Side-chain changes in a minibinder designed against TsaE

The target was the tRNA threonylcarbamoyladenosine biosynthesis protein TsaE from an Omnitrophica bacterium.

Target sequence: MIFVSHSERQTRMLAKKIAALLKLGDIICLTGDLGSGKTVFTKGIAWGLGIAPEKIVSPTFVLLRQYEQSRIPLFHFDLYRVAHSRQISEVGYEEYMFDAGVTVVEWAERLGVLMPESYLKISLRIVSDKSRALTFTARGNRYSALLRQLHAIIKP

Starting minibinder sequence: MSELERAYAEYKKGFFAMLKVFRDPARKLRKRIAKLEREIAAGAPGAAEKGLEVARLYGEIAVYYSILFPALDVLEEMAKRVEAEQRRRARQ

The predicted pose of the binder on its target:
């Protein structure tokens, strides 16, 4: 599924709608270049979970930020600076994958061998100054079903 | 799928199964350590005793990681071998 967003607001609104469909244990993998809107998307997810979007800061240097005072806990990873899988394990990545909350991973391609078997992947591509193309790829039955629900909601 | 690819997939399944077993214990230990460290930093009574307990709890975590890190090293090495095999097949 491909969705073209024409503003940061549209990107956040789409992410907010997705957040309404999320459950404990859901993993969202974000890929795309710098400035593609990964953190904007994460703010939309957080907003849909009941977290003020302005509280979301990408944890590029600390790798992980946790938000537990929400409808469902949000675990926000940014792997931009990761060189080795051991760094991801050292912050306890495995502790957040299984029924503890919703996990959002920026620069998810850096997971390597720690990539789970099931996830929703969103690749963000810059189309123009204000436009982004979001490509959704589901891995596993849970996320295929999630994507079908989303498609029904956002298809006019 | 090659024998190597099958072995990698099975090892990865076991690795993630191990992670599930250690998830809750590991979180409990980390929360306990964080609480004690905050108390020490705030000047709470019993800093020496709290420091010893932190050291003991890190010892418990060290046992967990003494298993996890070698397993992760094996998983990474297997992944490299799978990738190399796939590249060779793609060039044939």
């Amino acid at each position: 599924m491909i969705f073209v967003s024409h503003s940061e607001r549209q990107t956040r609104m789409l992410a907010k709608k997705i957040a309404a469909l999320l459950k404990l244990g859901d993993i969202i993998c974000l890929t795309g270049d710098l400035g593609s809107g990964k953190t904007v998307f994460t703010k939309g997810i957080a907003w849909g979970l009941g977290i003020a979007p302005e509280k979301i800061v990408s944890p590029t240097f600390v790798l992980l930020r946790q938000y537990e005072q929400s409808r469902i806990p949000l675990f926000h990873f940014d792997l931009y600076r990761v060189a080795h899988s051991r760094q991801i394990s050292e912050v306890g990545y495995e502790e957040y994958m299984f029924d503890a909350g919703v996990t959002v991973v920026e620069w998810a391609e850096r997971l390597g061998v720690l990539m789970p078997e099931s996830y929703l992947k969103i690749s963000l591509r810059i189309v123009s100054d204000k436009s982004r193309a979001l490509t959704f790829t589901a891995r596993g039955n849970r996320y295929s079903a999630l994507l079908r629900q989303l498609h029904a909601i956002i298809k006019p | 799928m090659s024998e190597l690819e099958r072995a990698y997939a099975e090892y990865k399944k076991g690795f993630f199964a191990m992670l599930k077993v250690f998830r809750d214990p590991a979180r409990k230990l980390r929360k306990r350590i964080a609480k004690l460290e905050r108390e020490i930093a705030a000047g709470a009574p019993g800093a020496a005793e709290k420091g010893l307990e932190v050291a003991r709890l890190y010892g418990e975590i060290a046992v967990y990681y003494s298993i996890l890190f070698p397993a992760l090293d094996v998983l990474e090495e297997m992944a490299k071998r799978v990738e190399a095999e796939q590249r060779r097949r793609a060039r044939q």

All structures and outcomes described here were predicted by computation, and none was measured.

The first round introduced F16K and A44E into the binder. Against the starting design, the variant was predicted to lose on affinity. F16, on the first helix, had rested against target M97, F98, L114 and P116, whereas A44 lay in a loop without lasting contact. The variant could not be placed reliably on the target. Burying a charged lysine in that hydrophobic patch was the likelier cost, although the mutations were not separated.

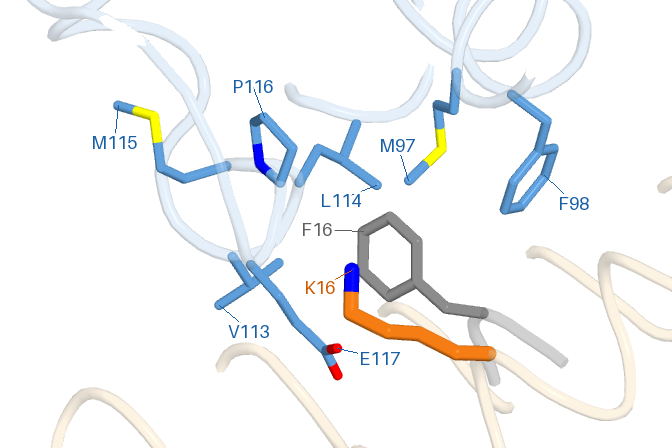
F16K beside target M97, F98, L114 and P116, with the old side chain in gray, the new one in orange and target residues in blue. Only one of the repeated predictions is pictured each time, with dashes for its possible hydrogen bonds; the text goes by what most predictions agree on, which may be fewer bonds.

Round two combined F15D, F16W and Y65N. The variant was predicted to associate far less readily than the current lead, still the starting design. Binder F15 had shared target L114 with F16, while Y65, on the second helix, had hydrogen-bonded to the backbone of target S89. No dependable binding arrangement emerged. A carboxylate beside a leucine, a bulkier ring at position 16 and a shorter reach at 65 could each have contributed.

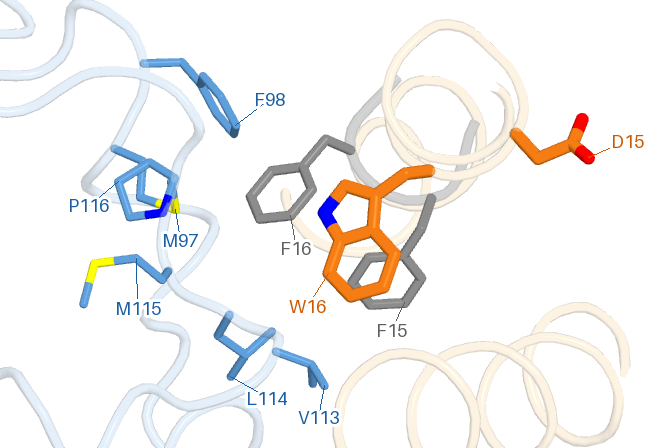
F16W and F15D near target F98, L114 and P116, with the variant overlaid on the earlier design's pose.

Round three paired E76R with A79E. Checked in silico, the pair looked like a large downgrade. On the second helix, E76 had hydrogen-bonded to target S85 and leaned on V113, which binder A79 only grazed. The variant's position on the target was uncertain. Arginine could not accept a hydrogen bond as glutamate did, and the new glutamate put a charge near a valine, so either might have been responsible.

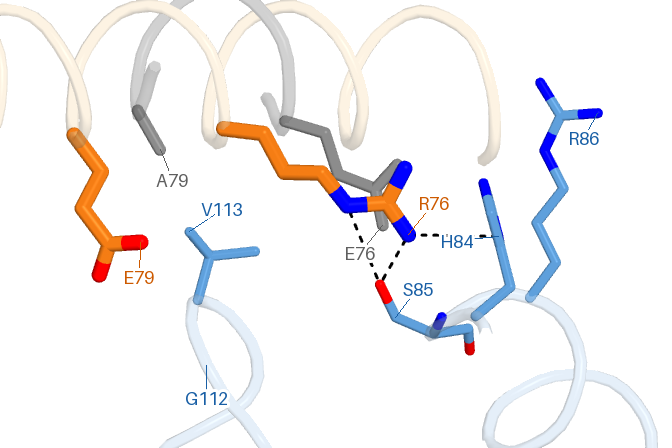
E76R and A79E near target S85, R86 and V113.

Round four tested F16H with A48E. Against the current lead, this variant lost on predicted affinity. A48, on the second helix, had made no persistent contact, and the model did not settle on a binding mode. Histidine retained a ring at position 16, but a smaller, more polar one that presumably suited target F98 and L114 less well. An effect of A48E could not be excluded.

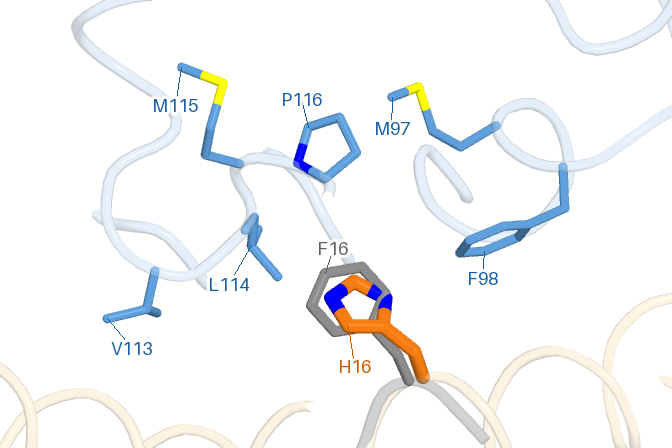
F16H among target M97, F98, L114 and P116.

Round five made the single mutation A26K. The variant was predicted to associate more readily than the current lead, and replaced it. Alanine, on the first helix, had simply touched target E95, whereas lysine reached E94 and formed a salt bridge. Binder Y64 gave up its hydrogen bond to E94, suggesting that a charged partner served this acidic stretch better than a neutral hydroxyl.

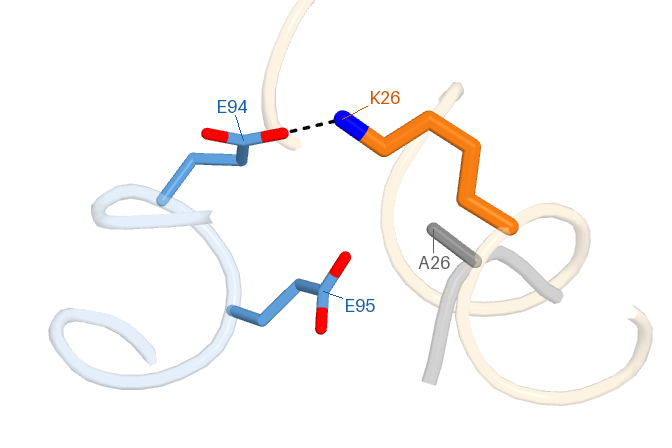
A26K beside target E94 and E95.

Round six introduced L72F and L75Y on the second helix. In silico, they looked like a major step down. L72 had lain against target S85 and R86, and L75 against V113. With both replaced, no trustworthy complex was obtained. Rigid aromatic rings may have crowded a surface that accommodated leucines, though the loss could not be assigned to either one.

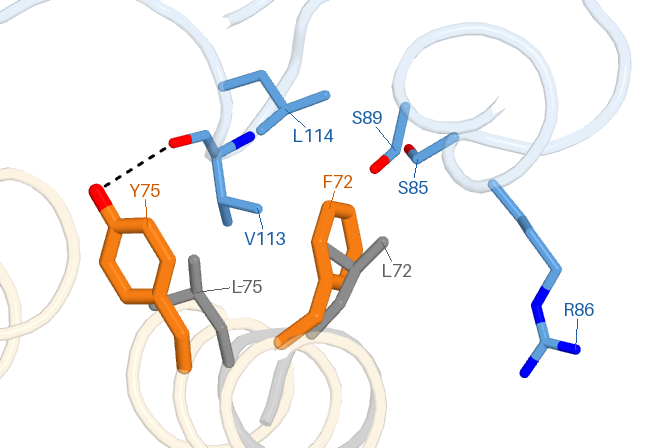
L72F and L75Y near target S85, R86, V113 and L114.

Round seven combined L19M and Y65Q. Against the current lead, the variant won on predicted affinity, and both mutations were carried forward. On the first helix, L19 had contacted target E94 and F98, while the more flexible methionine contacted E94 and L114. Glutamine preserved the tyrosine's hydrogen bond to the backbone of target S89 and also bonded to the serine side chain, as an amide able to donate and accept can do. Either change could have supplied the gain.

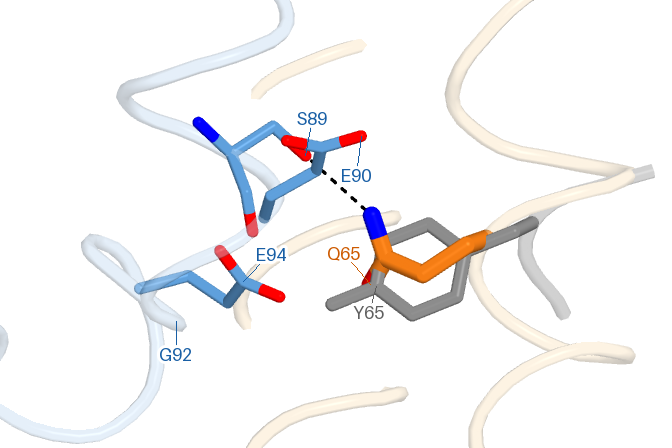
Y65Q near target S89, E90 and E94.

Round eight tested F69L alone. The variant was expected to associate more readily than the current lead, and took its place. On the second helix, phenylalanine had lain across target R86 and E90, whereas leucine touched only R86. The contacts did not explain the improvement, although an aliphatic side chain may have fitted between these charged residues more easily than a ring.

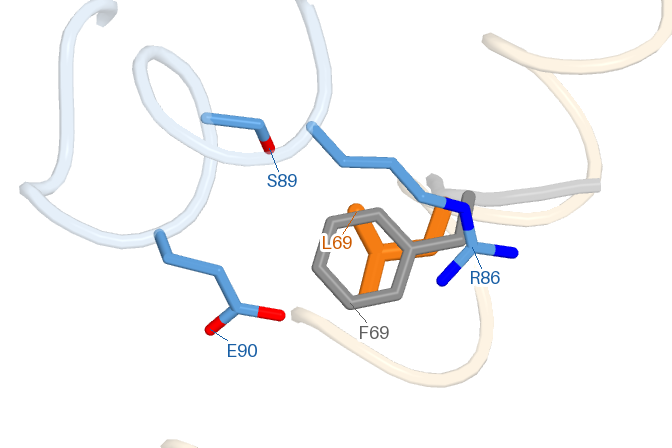
F69L beside target R86, S89 and E90.

Round nine brought together F16Y, R23T and L69W. Evaluated computationally, the set looked like a substantial downgrade. Tyrosine hydrogen-bonded to the target backbone at V113, L114 and M115 and stayed against L114, but lost the phenylalanine's contacts with F98 and P116. On the first helix, threonine still touched target E95 and F98, but lacked the arginine's contact with E94 and its bond to the F98 backbone. Tryptophan kept target R86, reached E90 and hydrogen-bonded to S89.

Elsewhere, binder K12 lost its bond to the target V113 backbone, and binder M19 and K26 drew away from target L114 and E94, respectively. The new hydrogen bonds apparently did not repay the disturbed packing, though no single mutation could be blamed.

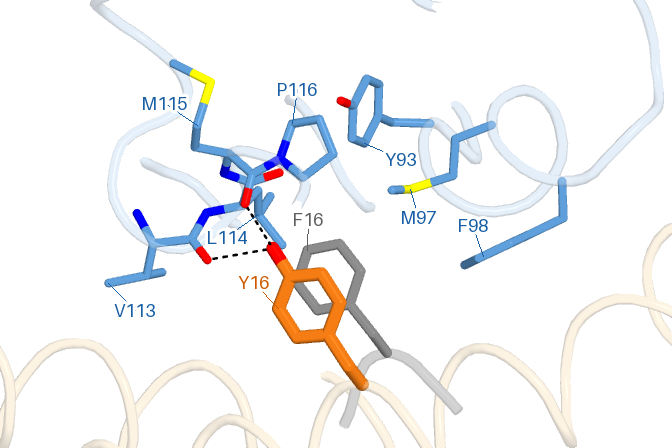
F16Y near target F98, V113, L114, M115 and P116.

Round ten made the mutation L69R. Against the current lead, the variant roughly tied on predicted affinity, and leucine was retained. Arginine still lay against target R86 and added a salt bridge to E90, but it also brought its positive charge close to that of R86. Binder R23 gained a bond to the target M97 backbone, while binder L72 lost touch with R86. Attraction and repulsion may have approximately cancelled.

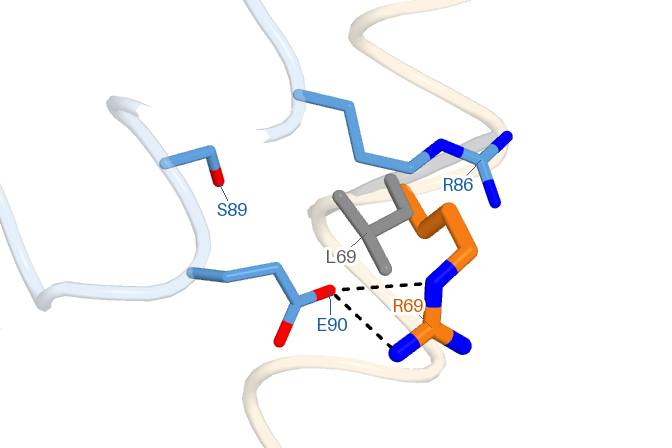
L69R beside target R86, S89 and E90.

Round eleven introduced K12R, K20H and D24T, all on the first helix. The variant was predicted to associate more readily than the current lead, and all three were kept. R12 bonded to the backbone of target V113 and M115 as lysine had, H20 took over the contact with target F98, and position 24 remained without a stable partner. Binder R27 gained contact with target A100, but F16 parted from target F98, and R23 lost both its packing against E95 and its bond to the F98 backbone. These shifts offered no clear explanation for the gain.

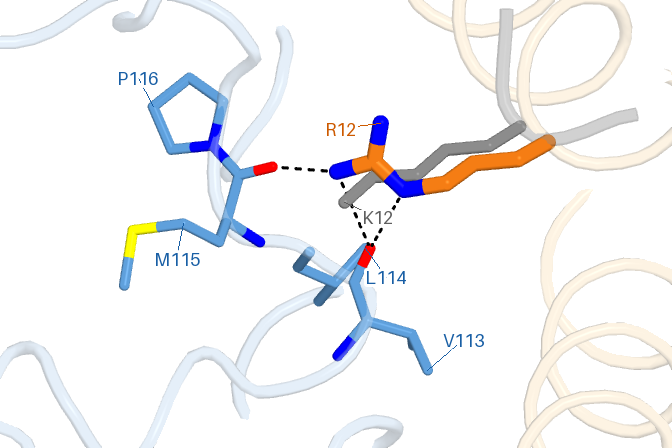
K12R beside target V113, L114, M115 and P116.

Round twelve paired R23Y with K26Q. Checked in silico, the pair looked like a large setback. In the current lead, R23 lay against target E94 and F98 and formed a salt bridge with D99, while K26 bridged to E94 and E95. Tyrosine merely rested on E94 and E95, and glutamine scarcely reached E94. Binder F15 and M19 also lost target L114, and R27 lost A100. Removing positive charge from opposite this acidic stretch probably loosened the helix more widely.

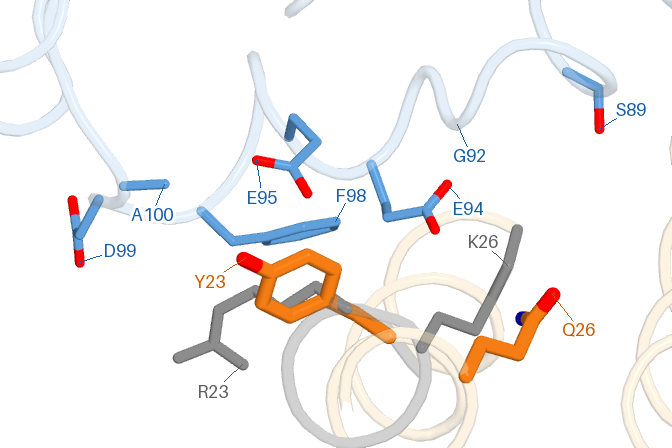
R23Y and K26Q near target E94, E95, F98 and D99.

Round thirteen combined P25E, Q65N and P70M. Against the current lead, the variant lost heavily on predicted affinity. Binder positions 25 and 70 had no regular target contact before or after. Asparagine, a methylene shorter than glutamine, gave up the hydrogen bonds to target S89 and only brushed E94. Binder R23 gained target E95, but M19, K26 and R27 lost packing against L114, E95 and A100, respectively. Insufficient reach at position 65 was a plausible cause, but replacing the prolines could also have reshaped the helices.

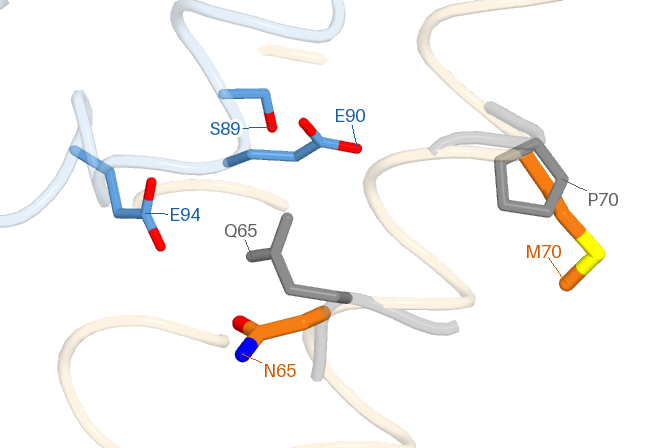
Q65N and P70M, shown with target S89, E90 and E94.

Round fourteen tested R30I alone. The variant was predicted to associate much less readily than the current lead. On the first helix, R30 had both lain along target E95 and formed a salt bridge with it. With the short, uncharged isoleucine, the binder could not be positioned with any certainty, which suggested that this pairing was an important anchor.

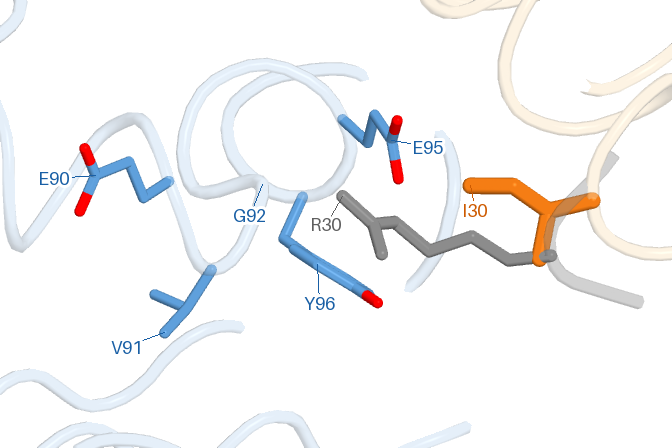
R30I near target E90, E95 and Y96.

Round fifteen introduced R27V, Q65K and E76L. In silico, the combination looked like a downgrade, and it was not retained. Valine kept the arginine's contact with target E95 but not with A100. Lysine lost the glutamine's bonds to target S89 and made only glancing contact with E90. Leucine lay against target S85 and V113 but could not hydrogen-bond to the serine. Binder F16 and L72 gained target M115 and R86, respectively, while M19 lost L114. The added packing seemingly failed to offset the lost hydrogen bonds, although the individual effects were unresolved.

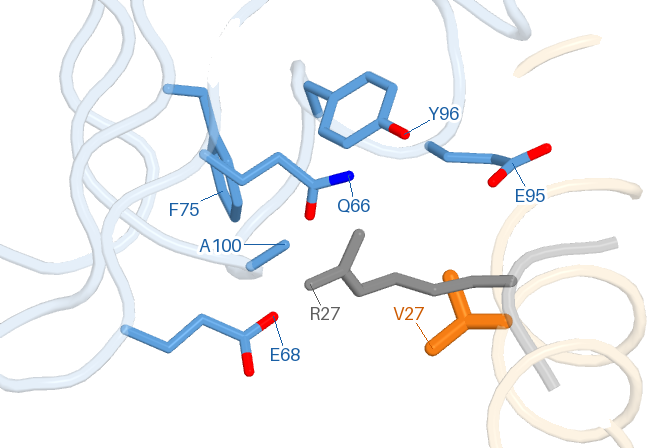
R27V near target E95, Y96 and A100.

The best design was therefore that of round eleven, carrying K12R, L19M, K20H, D24T, A26K, Y65Q and F69L. Its interface was modelled with confidence, and its predicted binding was far better than that of the starting design.

Final minibinder sequence: MSELERAYAEYRKGFFAMMHVFRTPKRKLRKRIAKLEREIAAGAPGAAEKGLEVARLYGEIAVYQSILLPALDVLEEMAKRVEAEQRRRARQ

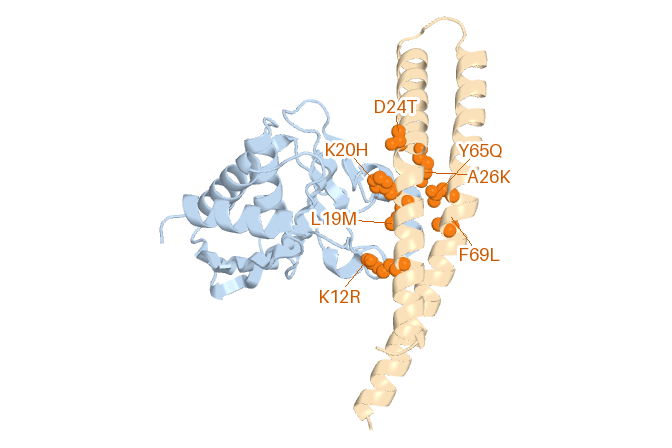
The whole final complex, with the target in pale blue, the binder in pale orange and side chains that differ from the start as orange spheres.

Taken together, the predictions favored long, positively charged binder residues opposite target E94, E95 and D99. Lysine at 26 and arginine at 30 had the firmest support, each from a single mutation, and arginines at 23 and 27 accompanied them. Over target F98, L114 and P116, the favored set was F15, F16, M19 and H20, with R12 bonding to the neighboring backbone. Every variant that replaced F16 fared worse, though always alongside other mutations.

On the second helix, the predictions favored glutamine at 65 to reach target S89, leucine at 69 against R86, and leucines at 72 and 75 against S85, L114 and V113. Binder D73 paired with target R86 and E76 hydrogen-bonded to S85, while arginine at 69 offered no net benefit. The changes to avoid, with the caution that most were tested in combination, were removing positive charge opposite the acidic stretch, putting charge into the hydrophobic patch, placing aromatic rings at 69, 72 or 75, and giving up the hydrogen bonds to the target serines.